# Designing a nanobody against a conserved Lactobacillaceae protein

The target is a conserved cytosolic protein from Lactobacillaceae, or possibly one domain of it.

Target sequence: MNNYSYPIFPDWSKEELMDMMALYNAVESAYEDANGVNAEKVVKLYNRFREINPAKMEQKQIDRDFQNISDYSIYKTFQAATKAKTKNIRM

The binder is a 121-residue nanobody.

Starting sequence: QVQLQESGGGLVQPGGSLRLSCAASGRISNEYVMSWFRQAPGKEREFVATAGGFSRMLFYADSVQGRFTVSRDNAKNTVYLQMNSLKPEDTAVYYCAIIQYTVDGERITYWGQGTQVTVSS

Modelled complex:
């Protein structure tokens, strides 16, 4: 079983951590679930991610670190969600 | 309503092992994350480990990295925490949580009742 050290910052409150974990899980679902993930939920979670981490450099670092570990892209999943023609998106 | 039932806690000597389980029942209509938190006496509840819906997304607090392993059986809606190399500072009530996010942007968190883990000689 692989242990991954995903980007979890000690500055995050418990609530912010929960919201970040929800985003990471939604991105995983976009890549792994045959039914995809709800596009509107992805957009809302991404917007929350930007609220939690308002510095763009930090946002890019988190996306880069997450992608290096998982091969999933948070940003590309968000882009797909904003362009969605259907309720769900798949990556 | 979602109900969470933890089990597997107990008294163990330093260096020992325990395996916690948490089964979810009830109506769970969206994708969700299953997490372990813990709370020692006089301290705030802290994050321990999380399993995403496809068990590829496993997260650990630095204090437990390499000693604890989280896993998930989606057929049973059950999350497990294998705790190895236990230390006295791991003594706490361990809580299972389900975390989900609605399409309306609302976070919903369900907590279990907790199971006591005590690491002492």
């Amino acid at each position: 079983m692989n242990n991954y050290s995903y980007p979890i910052f000690p500055d995050w409150s418990k609530e912010e951590l929960m919201d970040m974990m929800a985003l990471y899980n939604a991105v995983e679902s976009a890549y792994e679930d045959a039914n995809g993930v709800n596009a509107e939920k992805v957009v809302k979670l991404y917007n929350r991610f930007r609220e939690i981490n308002p510095a763009k450099m930090e946002q890019k670092q988190i996306d880069r670190d997450f992608q290096n570990i998982s091969d999933y892209s948070i940003y590309k999943t968000f882009q797909a969600a904003t362009k969605a023609k259907t309720k769900n998106i798949r990556m | 309503q979602v109900q969470l039932q933890e089990s597997g806690g107990g008294l163990v000597q330093p260096g020992g092992s325990l395996r916690l389980s948490c089964a979810a029942s009830g109506r769970i209509s969206n994708e969700y994350v299953m997490s372990w938190f813990r709370q020692a006496p006089g301290k705030e509840r802290e994050f321990v480990a999380t399993a995403g819906g496809f068990s590829r997304m496993l997260f650990y607090a630095d204090s437990v990295q390499g000693r604890f392993t989280v896993s998930r059986d989606n057929a049973k809606n059950t999350v497990y925490l294998q705790m190895n190399s236990l230390k006295p500072e791991d003594t706490a009530v361990y809580y299972c949580a389900i975390i989900q996010y609605t399409v309306d942007g609302e976070r919903i968190t369900y907590w279990g009742q907790g199971t006591q883990v005590t690491v002492s000689s």

The site is mostly helical. It includes a hydrophobic stretch (L17, M18, M21, A22, Y24), polar N25, an acidic patch (E28, E32, D33) and a lysine-bearing region (K41, K44, K87). Residues are numbered sequentially along each chain, without an antibody numbering scheme.

All structures and binding outcomes here are computed rather than measured. Each mutant is built on the baseline, the best design so far, and compared with it.

## 1. M57L+V103D+G105A

With M57L+V103D+G105A on the binder, predicted affinity increases. In CDR2, L57 keeps methionine's contacts with target Y6, Y24, E28, F66 and Y72, and adds a backbone hydrogen bond to E28. In CDR3, D103 trades a backbone hydrogen bond to target K44 for a salt bridge with K87, while A105 rests against target K44 and L45, which glycine hardly reached. Any of these could help, and all three substitutions enter the baseline.

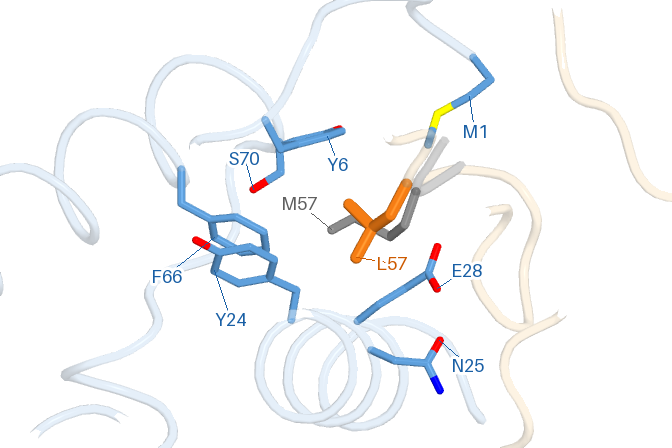
M57L near target Y6, Y24, E28 and F66, with the old side chain gray, the new one orange and target residues blue. Throughout, dashed lines are the polar contacts of just the one model drawn; some don't hold up in repeat predictions, and the text doesn't count them.

## 2. R56H+L57S+A105D

Modelled binding strength for R56H+L57S+A105D is far lower than for the baseline. No reliable bound arrangement emerges, so only the old contacts offer clues. Histidine is poorly suited to replace R56's salt bridge with target E32, serine withdraws L57's bulk from an aromatic cluster, and aspartate puts charge beside target L45. The responsibility cannot be divided.

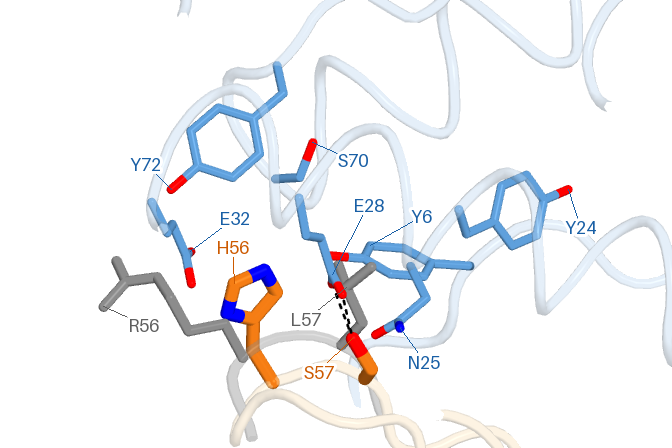
L57S and R56H near target Y6, Y24, E28, E32 and Y72.

## 3. L57V

The predicted effect of L57V on binding is about neutral. Valine still touches target Y6, E28 and F66 but no longer reaches Y24 or Y72, while binder Y60 and Q65 pick up target N3. A smaller hydrophobic residue seems tolerable here, though the baseline keeps leucine.

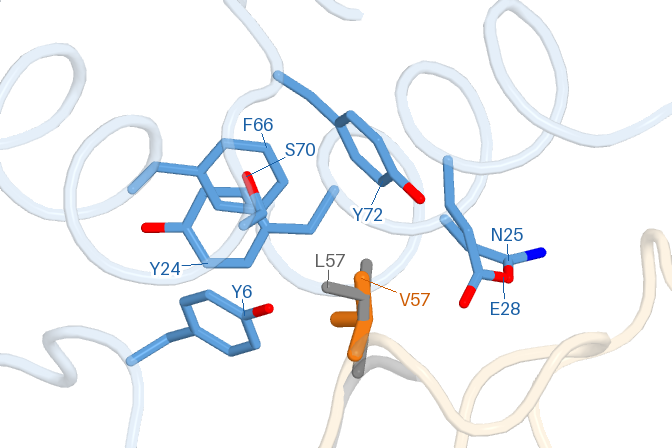
L57V near target Y6, Y24, E28, F66 and Y72.

## 4. T102E

Predicted affinity for T102E goes down. Both side chains at this CDR3 position only graze target K41, so the added charge finds no salt bridge. Elsewhere, binder Y101 loses its hydrogen bond to the target D19 backbone, E31 its bond to target N25, and R107 its contact with target E15. The cost may be indirect, through the loop's shape.

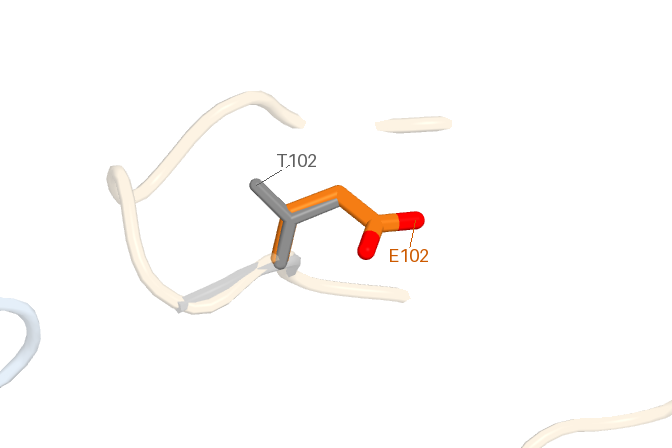
T102E, with no target residue close enough to be drawn.

## 5. T102R+D104V

With T102R+D104V, binding is expected to decrease. R102 finds no lasting partner. V104 removes a like charge near target E40 and touches E40 and K41, but binder Y101 loses its backbone hydrogen bond to K41 and D103 its packing against target N38. Position 102 may dislike long charged residues of either sign, although the valine could also be responsible.

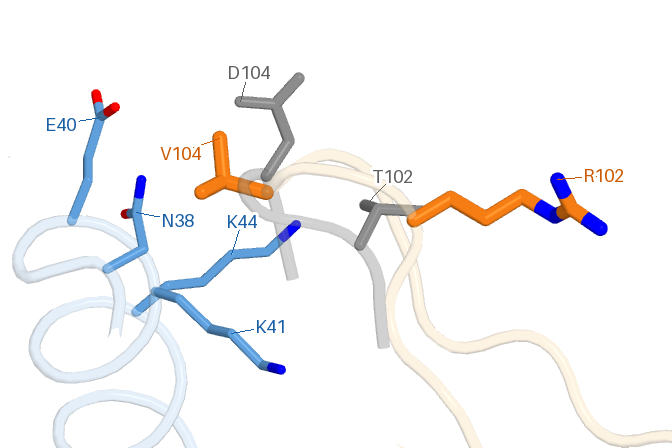
D104V and T102R near target N38, E40, K41 and K44.

## 6. D104Q

The modelled affinity of D104Q probably stays level with the baseline. Glutamine removes the like charge beside target E40 but only brushes K44. That apparent repulsion seems to cost little, and D104 stays.

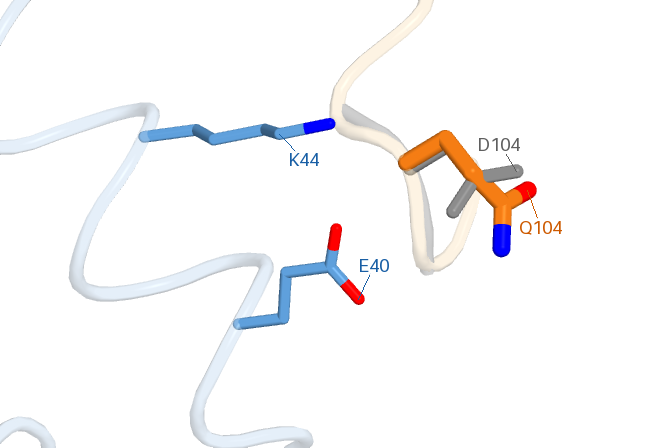
D104Q near target E40 and K44.

## 7. V33L

With V33L on the binder, predicted affinity increases greatly. Valine at this CDR1 position touches only target N25, whereas leucine also reaches M21, plausibly filling space over the hydrophobic stretch. Binder N30 gains a backbone hydrogen bond to target N25, and D103 one to target K41, although F54 and R56 lose theirs to target E28. This single substitution earns the credit and joins the baseline.

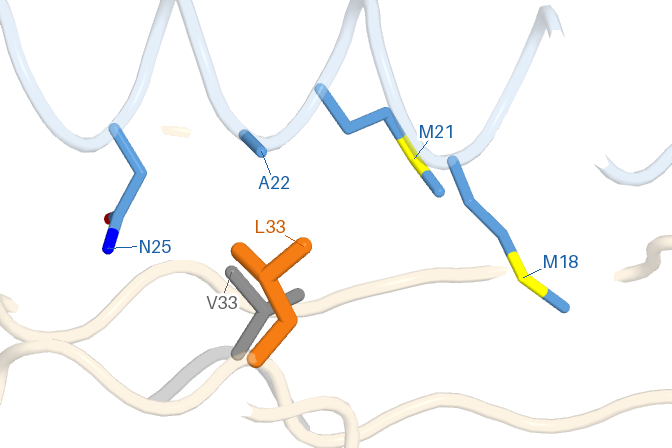
V33L near target M18, M21, A22 and N25.

## 8. F54R+D103E+D104E

Computed binding strength for F54R+D103E+D104E is lower than for the baseline. In CDR2, R54 forms salt bridges with target E32 and D33, where phenylalanine lay against the acidic patch. However, E103 loses the backbone bond to target K41, and E104 loses the salt bridge that D104 makes with target K44 in this baseline. Binder N30 and E31 also release target N25. The new charge pairs apparently do not repay these losses.

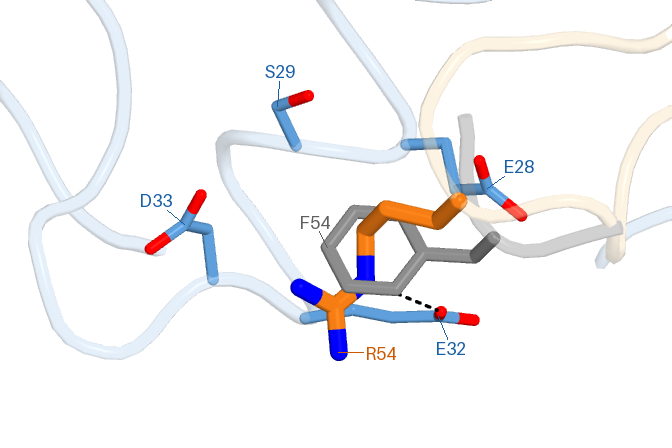
F54R near target E28, S29, E32 and D33.

## 9. L33K

The predicted effect of L33K on binding is strongly unfavorable. The model cannot place this mutant on the target with confidence. Leucine lay against target M21 and N25, and lysine would probably bury a charge there without an acidic partner.

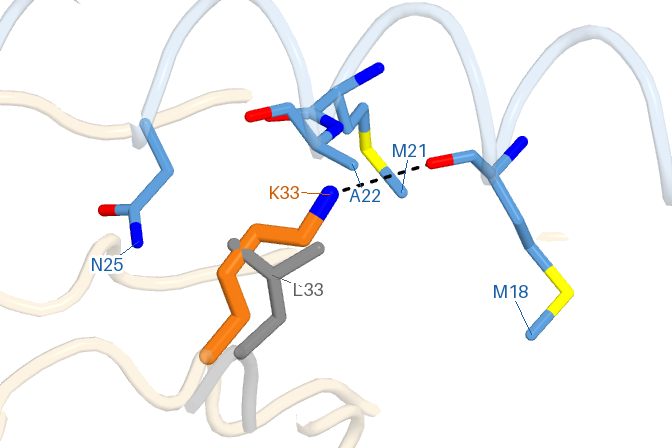
L33K near target M18, M21, A22 and N25.

## 10. Y101L+D103T+T109F

Predicted affinity for Y101L+D103T+T109F goes down sharply. L101 still touches target A22 and L45 but loses tyrosine's hydrogen bonds to M18, D19 and K41. T103 gives up target N38, K41 and the K87 salt bridge, making a backbone bond to K44 instead. F109 gains contact with target M18, which seems poor compensation for dismantling CDR3's polar network.

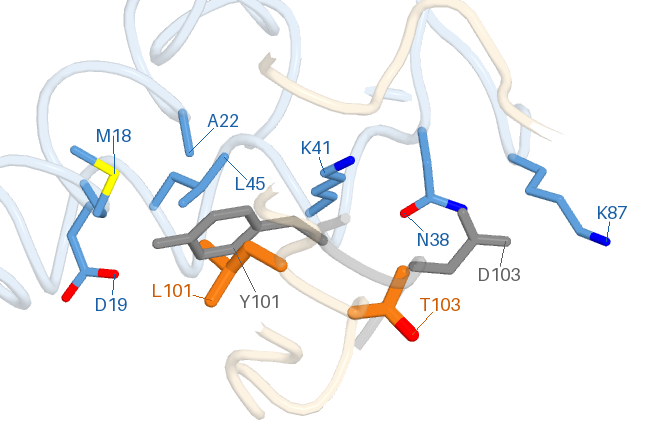
Y101L and D103T near target M18, D19, A22, N38, K41 and K87.

## 11. E31K+L33Y+F54L

With E31K+L33Y+F54L, binding is expected to decrease greatly. K31 pairs with target D33, abandoning glutamate's salt bridge with K41 and backbone bond to N25. Y33 touches target M21, A22 and N25 and hydrogen-bonds to the M18 backbone, while L54 no longer reaches target D33. Binder N30 also lets go of N25. Tyrosine may be too bulky, but the accompanying substitutions leave that open.

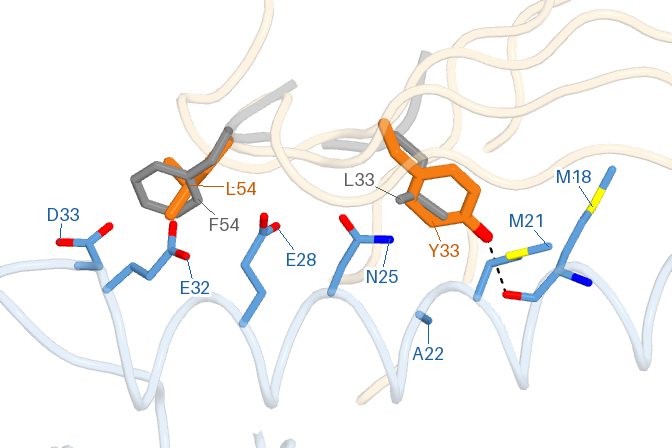
L33Y and F54L near target M18, M21, N25, E28, E32 and D33.

## 12. E31G+F54T+D104S

The modelled affinity of E31G+F54T+D104S probably sinks below the baseline. G31 keeps the backbone bond to target N25 but cannot pair with K41. T54 exchanges broad contact with the acidic patch for a hydrogen bond to target E28, and S104 gives up the salt bridge with target K44. Again, positions 31 and 54 change together, so their effects cannot be separated.

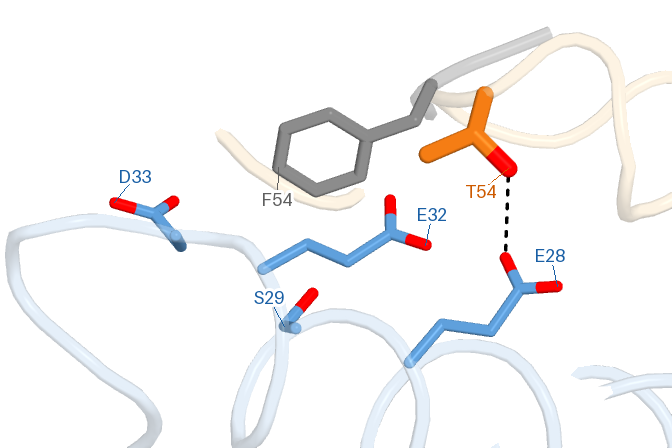
F54T near target E28, S29, E32 and D33.

## 13. F54Y+R107Y

With F54Y+R107Y on the binder, predicted affinity falls steeply. Y54 preserves phenylalanine's contacts and adds hydrogen bonds to target D33. In CDR3, Y107 keeps target M18 but loses arginine's contact with E15 and salt bridge with D19. Binder D103 also loses its salt bridge with target K87. Removing the arginine is the likelier cause, though it is not tested alone.

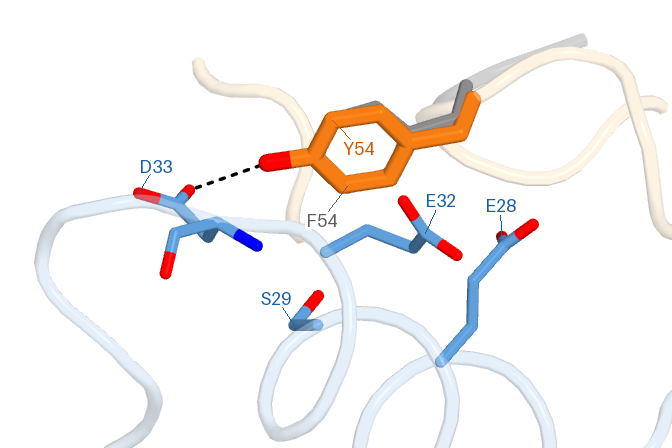
F54Y near target E28, S29, E32 and D33.

## 14. G52H

Modelled binding strength for G52H is far lower than for the baseline. Glycine in CDR2 scarcely meets target N25, whereas histidine touches M21, Y24 and N25 and hydrogen-bonds to N25. Binder N30 loses its own bond to N25. The added contacts do not explain the drop. Perhaps the ring crowds the helix, or the loop needs glycine's backbone freedom.

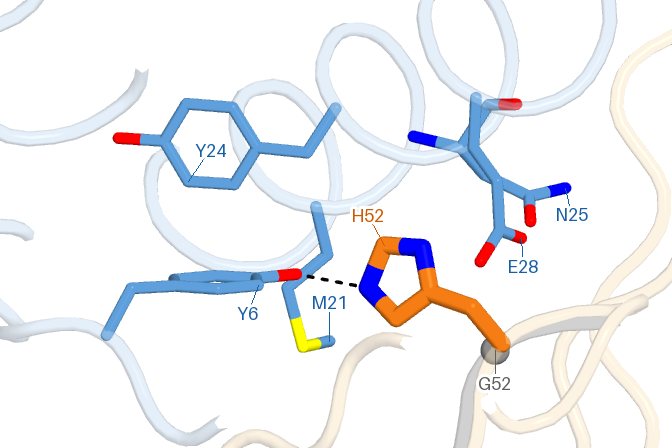
G52H near target M21, Y24, N25 and E28.

## 15. Y32D+S55G

The predicted effect of Y32D+S55G on binding is favorable. Binder position 32, in CDR1, only skims target N25 before and after, and position 55, in CDR2, has no consistent target contact. Binder Y101 gains packing against target K41, while E31 comes near the like-charged target D33. These contacts explain little, so loop shape may be involved. Both substitutions enter the baseline.

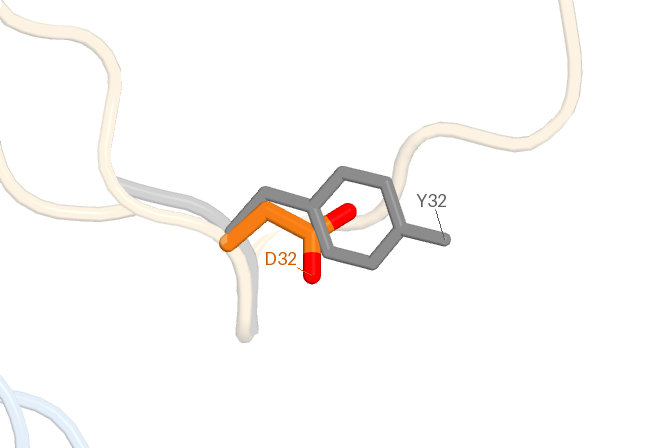
Y32D, with no target residue close enough to be drawn.

## 16. D104S+I108T+T109I

Predicted affinity for D104S+I108T+T109I stays about the same. S104 sheds both the repulsion from target E40 and the salt bridge with K44, and position 108 stays off the target. I109 gains contact with target M18 as binder F37 loses it. The exchanges appear to balance, and the baseline is unchanged.

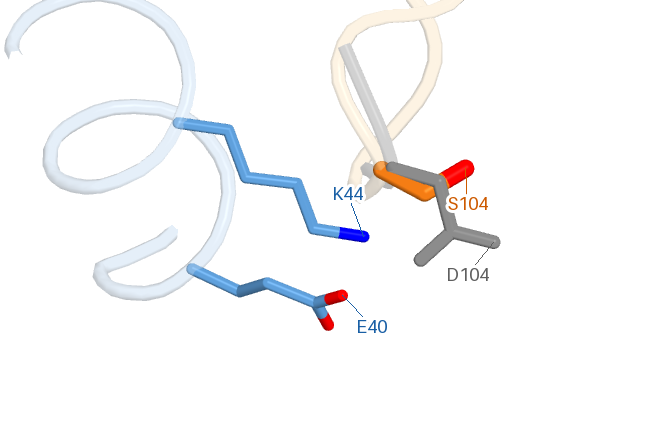
D104S near target E40 and K44.

## What this target wants from a binder

The best design is mutant 15, which carries Y32D+V33L+S55G+M57L+V103D+G105A and is predicted to bind far better than the start, with a confidently modelled interface.

Final sequence: QVQLQESGGGLVQPGGSLRLSCAASGRISNEDLMSWFRQAPGKEREFVATAGGFGRLLFYADSVQGRFTVSRDNAKNTVYLQMNSLKPEDTAVYYCAIIQYTDDAERITYWGQGTQVTVSS

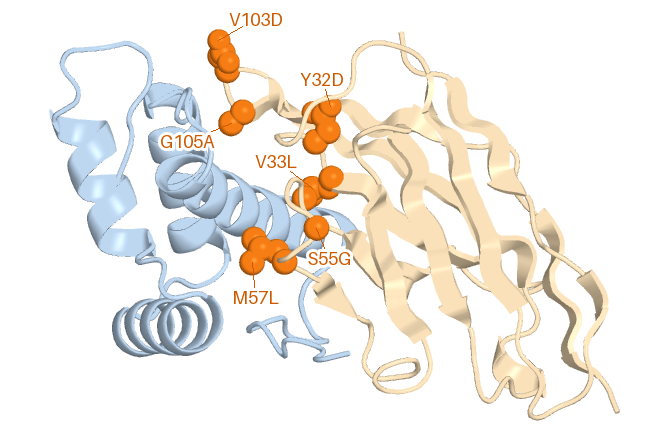
The final complex, with the target pale blue, the binder pale orange and side chains that differ from the start as orange spheres.

The predictions favor hydrophobic cover for the target's nonpolar stretch. The clearest preference is leucine at binder position 33, against target M21, A22 and N25. Leucine or valine suits position 57, beside target Y6 and F66. Binder F37, F47, T50, F59, I99 and W111 complete this surface, although none is varied.

Around it, the predictions favor keeping binder Y101 for its hydrogen bonds near target D19, R107 for D19, R56 for E32, E31 for K41, and D103 for N38 and K87. Phenylalanine at 54 and alanine at 105 are also worth retaining. All of these preferences rest on combined substitutions and are less certain. D32 and G55 help as a pair, while position 104 accepts neutral polar residues.

The predictions argue against lysine at binder position 33, a bulky replacement for G52, and long charged residues at 102. They also caution against collecting new contacts at the expense of the existing polar network.